Nanobody Design Against a STAS Domain-Containing Protein

Target, a STAS domain-containing protein: MTADAGLPILRLGDILISGLLSDLDDTTALRFTDELTTRISDESIRGVILDISRLEIIDSFVARVLMQLAATGRLLGARMIVAGMRPAVAITLSELGLRLTGVQTALNAEQAMELLGWRRPAEAAEEAPHAS

Starting nanobody, numbered sequentially like the target: QVQLQESGGGLVQAGGSLRLSCAASGRISDGSVMGWFRQAPGKEREFVAAILLSDGKTYDADSVKGRFAISRDNAKNTVYLQMNSLKPEDTAVYYCAAVNVDYDSGSGELRDYWGQGTQVTVSS

Backbone model:
């Protein structure tokens, strides 16, 4: 089931946030990326944060699915940020010849949110000028 | 080096149909996506439809859902946009676009390509 293989897709404004779990199989990966891509297309999303901090290993199939998601998001006008990539995953992607060009990385989801310029609604309201 | 060439635009009466074609020269990988955008005078370019080259799944903008269909041929170098039940508000320049994943360079690079556009005019 999609919920068992990945984190729920959370929407904050025009940004989607989700993640991948370490026990992802091929069928579940495809269903997750299809759902995420459909949300990007339907909801006018400008940014996607994919938290992979719980992904311990990656194989060539999942790596290519990730690149396809990145290419699709880019066509649809959504900026993808991959957060929390572990060194072992980064090494595997490099060995597969994948540079993730056009896909930003961030240390964690909080940094990814800042890179996309997202502000909490209460924080934005506090910065509004006051009329005298 | 991928080049995209659109064709099939023209003048059509409201309620009519057109089929746009986009021929790609060069190699486009199975990990890539192709699609159509349109830009009406005085408006920003908007997404119309996309197709994944790996499995043929499609995505359509709400404004054209049920009326337009994106597809591709078996050779994987040509993408089509079938436009039915055309309305005057569909008048725009239609652009073919692709984001190619270049596995052959050894870098896994994403590359953007755009066609020159083809005019579609829908008269009332």
């Amino acid at each position: 089931m999609t919920a068992d293989a990945g984190l729920p897709i959370l929407r904050l404004g025009d940004i989607l946030i989700s993640g991948l779990l370490s026990d992802l199989d091929d069928t579940t990966a495809l269903r997750f990326t299809d759902e995420l891509t459909t949300r990007i297309s339907d909801e006018s999303i400008r940014g996607v944060i994919l938290d992979i901090s719980r992904l311990e290993i990656i194989d060539s199939f999942v790596a290519r699915v990730l690149m396809q998601l990145a290419a699709t998001g880019r066509l649809l006008g959504a900026r993808m940020i991959v957060a929390g990539m572990r060194p072992a995953v980064a090494i595997t992607l490099s060995e597969l010849g994948l540079r993730l060009t056009g896909v930003q990385t961030a240390l964690n989801a909080e940094q990814a949110m800042e890179l996309l310029g997202w502000r909490r609604p209460a924080e934005a309201a506090e910065e509004a000028p006051h009329a005298s | 080096q991928v080049q995209l060439q659109e064709s099939g635009g023209g003048l059509v009466q409201a309620g009519g149909s057109l089929r746009l074609s986009c021929a790609a020269s060069g190699r486009i990988s199975d990990g890539s996506v192709m699609g159509w955008f349109r830009q009406a005078p005085g408006k920003e370019r908007e997404f119309v439809a996309a197709i994944l080259l790996s499995d043929g799944k499609t995505y359509d903008a709400d404004s054209v859902k049920g009326r337009f269909a994106i597809s591709r041929d078996n050779a994987k170098n040509t993408v089509y946009l079938q436009m039915n039940s055309l309305k005057p508000e569909d008048t725009a320049v239609y652009y073919c676009a692709a984001v190619n994943v270049d596995y052959d360079s050894g870098s896994g690079e994403l590359r953007d390509y755009w066609g020159q556009g083809t005019q579609v005019t829908v008269s009332s």

All structures and binding outcomes here are computational predictions, and none has been measured.

1. What do G35→R in the nanobody's CDR1 and Y59→W in CDR2 do together? Predicted affinity is much lower. Originally, G35 grazes target L75, while Y59 hydrogen-bonds to target D34 and rests against T37 and T38. The mutant has no reliable pose. Crowding by arginine or loss of the tyrosine hydroxyl could be responsible.

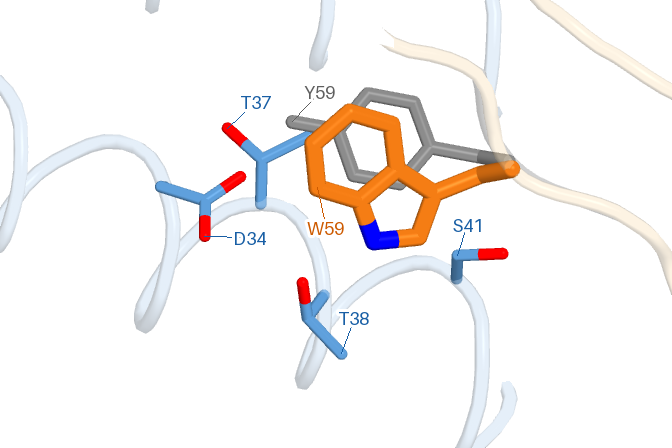
Y59→W laid onto the earlier pose near target D34, T37, T38 and S41, with the old side chain gray, the new one orange and target residues blue. In every panel, a dashed line is a polar contact in that particular model; the text follows the consensus of the predictions, so the two can differ.

2. How does Y103→F in CDR3 fare? The calculation disfavors it. Y103 lies against target L98, and with phenylalanine the complex cannot be modelled confidently. Only the hydroxyl is removed, so it may matter, though the contacts do not show why.

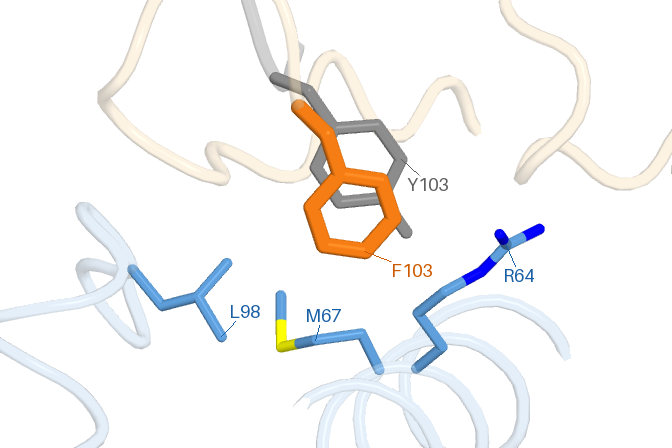
Y103→F with target R64, M67 and L98.

3. What about L52→R in CDR2 with L110→R in CDR3? The pair is predicted to impair binding severely. L52 touches target T72, and L110 nestles among target M67, A70, A71, R74 and G102. No dependable pose emerges. A positive charge in that largely nonpolar pocket beside R74 is a plausible cause, but neither mutation is tested alone.

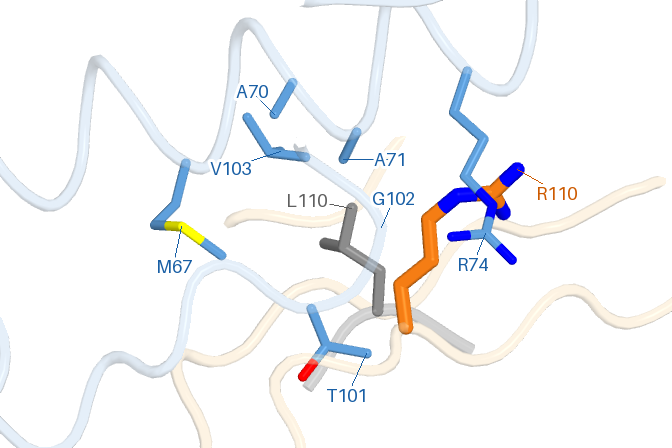
L110→R laid onto the earlier pose among target M67, A70, A71, R74, T101, G102 and V103.

4. What follows from V101→I and S107→T, both in CDR3? Predicted affinity is higher, and this mutant becomes the current lead. Isoleucine keeps valine's contact with target M67 and also reaches A71, while the backbone hydrogen bond from position 107 moves from target R99 to T101. Fuller nonpolar packing may help, although the two effects cannot be separated here.

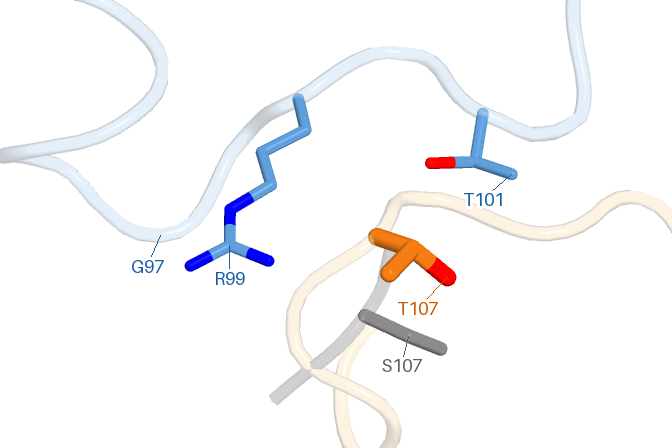
S107→T with target G97, R99 and T101.

5. How does A98→L in CDR3 compare with the current lead? It brings a predicted gain and is carried forward. Both alanine and leucine only brush target L75, so the contacts do not explain the result. Leucine might support the loop by filling space within the nanobody.

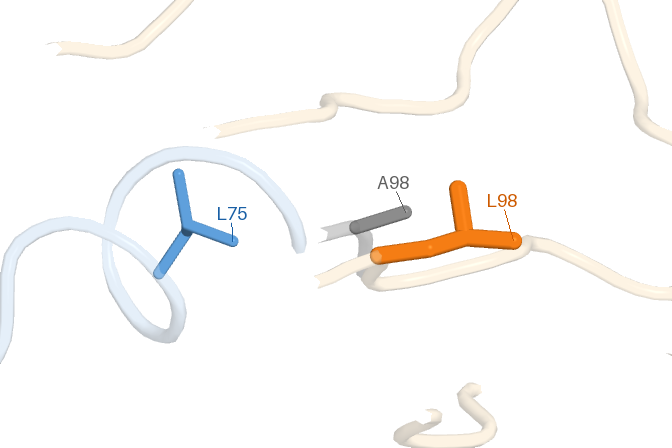
A98→L beside target L75.

6. What happens with S54→R in CDR2 and Y103→N in CDR3? The result is a predicted loss. R54 turns a faint contact with target Q68 into a hydrogen bond, but N103 gives up the tyrosine's packing against target R64 and L98. Nanobody Y59, I101 and T107 also lose contacts. Losing the ring may outweigh the new bond.

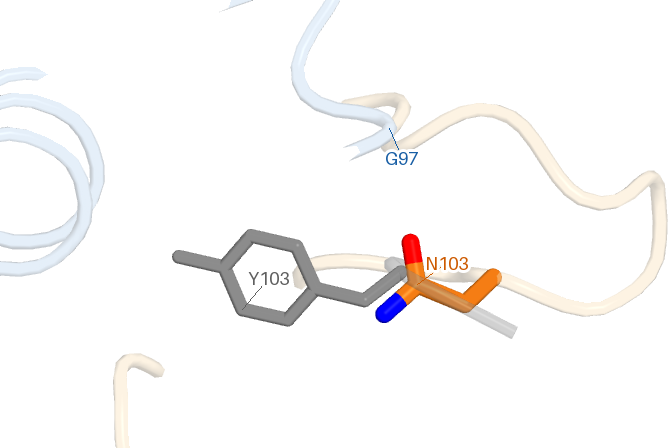
Y103→N near target G97, with the old binder laid onto the new pose.

7. What is the effect of G31→L in CDR1 with G106→S in CDR3? The calculation disfavors them. L31 reaches target R64 and Q68, adding a backbone hydrogen bond to Q68, while S106 loses glycine's light touch on target G97. Nanobody K57 and Y59 lose hydrogen bonds to target T38 and T37, so the local additions may come at the expense of the wider fit.

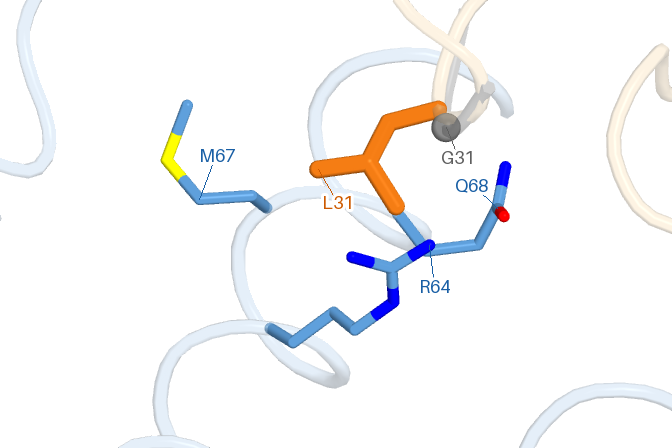
G31→L with target R64, M67 and Q68.

8. How do V99→Y and I101→L in CDR3 turn out? Predicted affinity falls sharply. In the current lead, V99 fits against target A71, R74 and L75, and I101 against target M67, Q68 and A71. The mutant cannot be placed with confidence. Tyrosine may be too large, though leucine's different branching could also contribute.

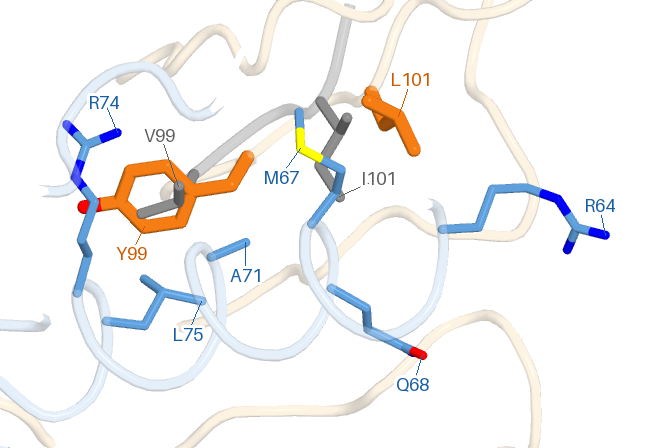
V99→Y and I101→L with target R64, M67, Q68, A71, R74 and L75.

9. What does S32→A in CDR1 do? It is predicted to impair binding. Neither residue touches the target consistently, yet nanobody K57, I101 and Y103 lose contacts with target T38, A71 and R64, respectively. The effect is presumably indirect, perhaps through loop shape.

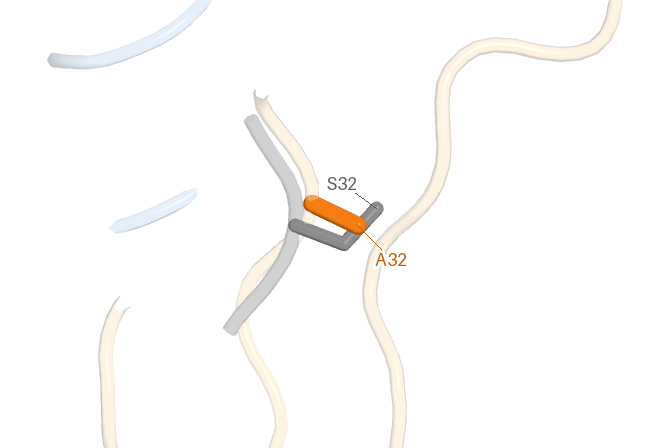
S32→A, with no target residue close enough to be drawn.

10. And G108→E in CDR3? It gives a large predicted loss. Glutamate keeps the backbone hydrogen bond to target G97, adds another to R99 and touches target L98, but nanobody Y59, I101 and Y103 each lose a contact. Glycine may allow a loop conformation that seats the rest of the nanobody better.

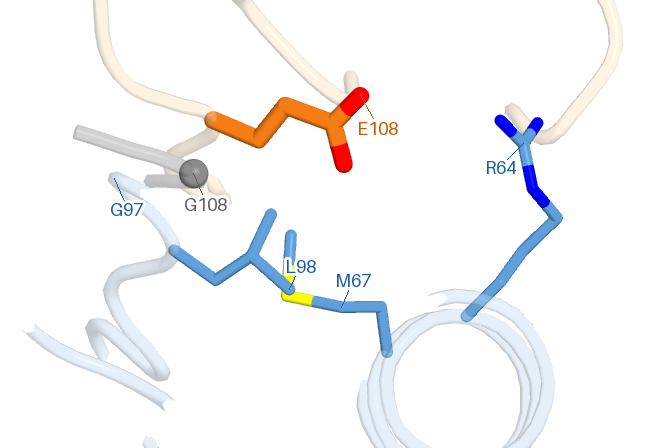
G108→E with target R64, M67, G97 and L98.

11. What does the calculation make of L98→D in CDR3? It strongly disfavors the mutant. Leucine only skims target L75, yet aspartate leaves no trustworthy pose. Since leucine also outperforms alanine, this position probably sits in nonpolar surroundings where a charge is costly.

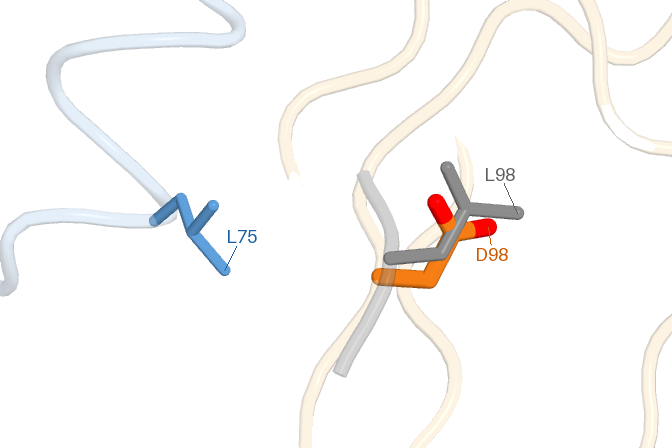
L98→D beside target L75.

12. What comes of T107→S and L110→F in CDR3? They are predicted to improve binding, and both enter the current lead. Where leucine meets target M67, A70 and A71, phenylalanine also reaches R74, G102 and V103. The restored serine lacks threonine's backbone bond to target R99 in this model. Better filling of the pocket is a likely explanation, though the ring is not tested alone.

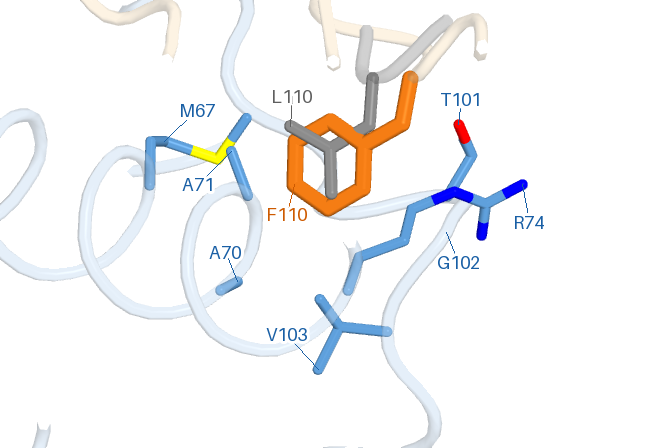
L110→F among target M67, A70, A71, R74, T101, G102 and V103.

13. How do D30→T and V33→L in CDR1 perform? Predicted affinity is far lower. T30 loses aspartate's slight contact with target R64 and Q68. The nanobody adopts a different pose, with position 33 leaving target A71, T72 and L75 for P87 and I91. Leucine may not fit where valine does, but either mutation could drive the move.

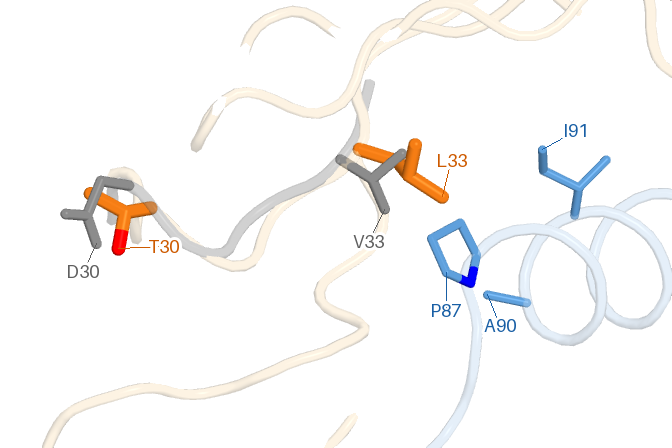
V33→L and D30→T near target P87, A90 and I91, with the old binder laid onto the new pose.

14. What does L52→Q in CDR2 change? The calculation favors it, making this mutant the current lead. Leucine rests against target Q68 and T72, whereas glutamine both touches and hydrogen-bonds to T72. Nanobody K57 gains hydrogen bonds to target T38 and the D34 backbone, and Y59 switches its bond from target D34 to T37. A neutral amide seems to suit this polar patch.

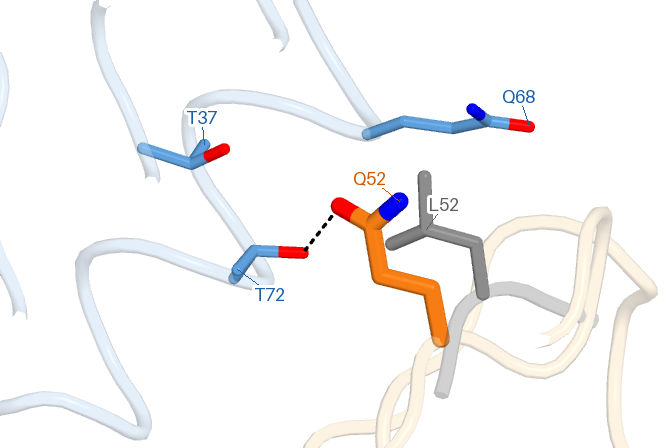
L52→Q with target T37, Q68 and T72.

15. Where does D112→Y in CDR3 lead? It produces a steep predicted loss. D112 forms a salt bridge with target R74, which tyrosine cannot replace, and the mutant has no credible pose. The charge pair probably helps anchor the loop, though the added bulk may also interfere.

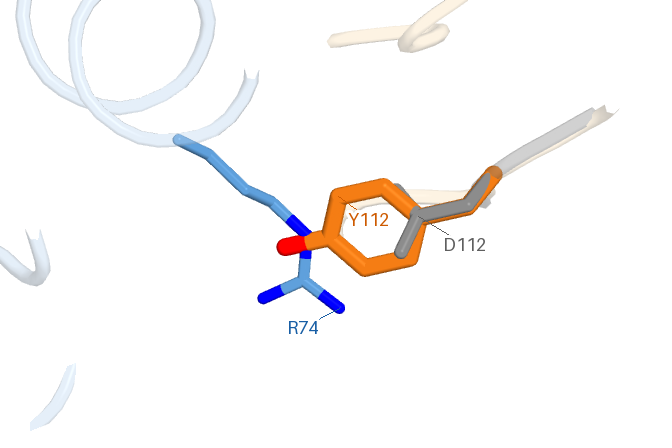
D112→Y laid onto the earlier pose beside target R74.

16. What about D55→E in CDR2? Predicted affinity is essentially unchanged, and the current lead keeps aspartate. D55 has no stable target contact, and the longer glutamate just reaches target Q68, while nanobody Q52 and K57 each lose a contact. This peripheral position appears to tolerate either acid.

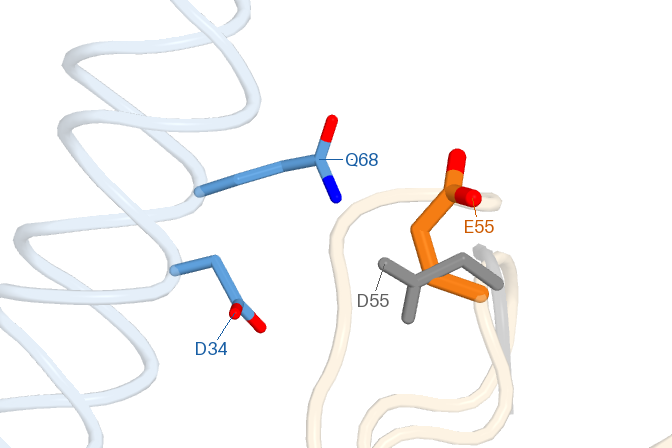
D55→E with target D34 and Q68.

17. How does V99→W in CDR3 fare? It is predicted to impair binding greatly. Valine's fit against target A71, R74 and L75 gives way to an uncertain pose. Together with the earlier tyrosine mutant, this suggests there is too little room for an aromatic ring.

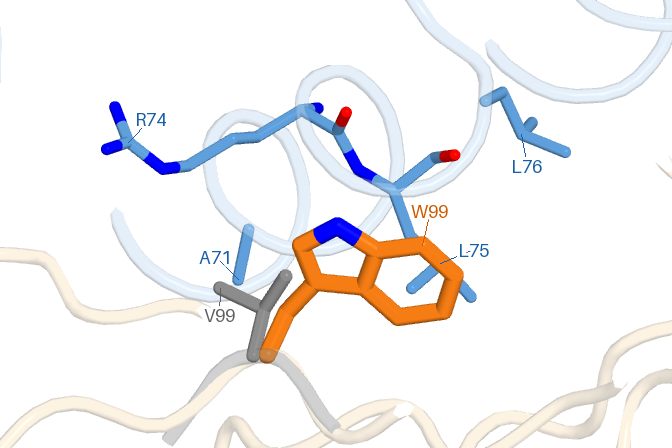
V99→W laid onto the earlier pose near target A71, R74, L75 and L76.

18. What results from G106→D in CDR3? The calculation strongly disfavors it. Glycine lightly touches target G97, L98 and R99, while aspartate grazes only R99. Farther away, nanobody Y59 loses contact with target S41, and K65 loses its salt bridge to target D42. As the serine mutant also hints, a side chain here may disturb the loop.

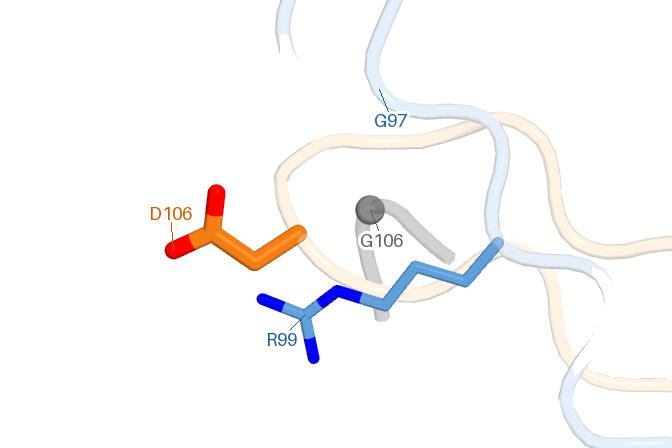
G106→D with target G97 and R99.

The best design overall is mutant 14, which carries L52→Q, A98→L, V101→I and L110→F. Its modelled interface is confident, and its predicted affinity is much higher than that of the starting nanobody.

Final sequence: QVQLQESGGGLVQAGGSLRLSCAASGRISDGSVMGWFRQAPGKEREFVAAIQLSDGKTYDADSVKGRFAISRDNAKNTVYLQMNSLKPEDTAVYYCALVNIDYDSGSGEFRDYWGQGTQVTVSS

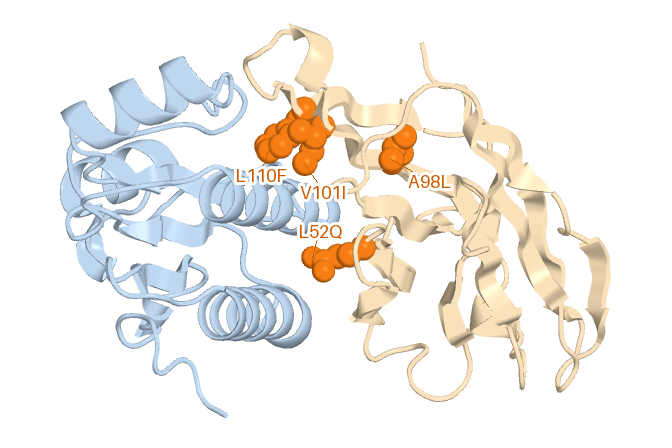
The final complex, with the target pale blue, the nanobody pale orange and side chains that differ from the start as orange spheres.

The predictions favor a closely fitted nonpolar core over the target's helical surface from M67 to L76. Compact valines at nanobody positions 33 and 99 meet target A71 and L75, I101 covers target M67 and A71, and F110 fills the pocket running from M67 to V103. Framework F37 and F47 cover target L75 and L76. Leucine is preferred at nanobody position 98 despite little direct contact.

Around that core, the favored design matches polar groups. Nanobody Q52, S54, K57 and Y59 hydrogen-bond to target T72, Q68, T38 and T37, respectively, while nanobody D112 and K65 form salt bridges with target R74 and D42. In CDR3, Y103 lies against target L98, and S107 and G108 make backbone bonds to the target loop at L100 to G102.

The predictions argue against aromatic bulk at nanobody position 99, charge at 98 and probably 110, acidic replacements for G106 or G108, and giving up S32, Y103 or D112. They favor added contacts when the rest of the interface stays seated.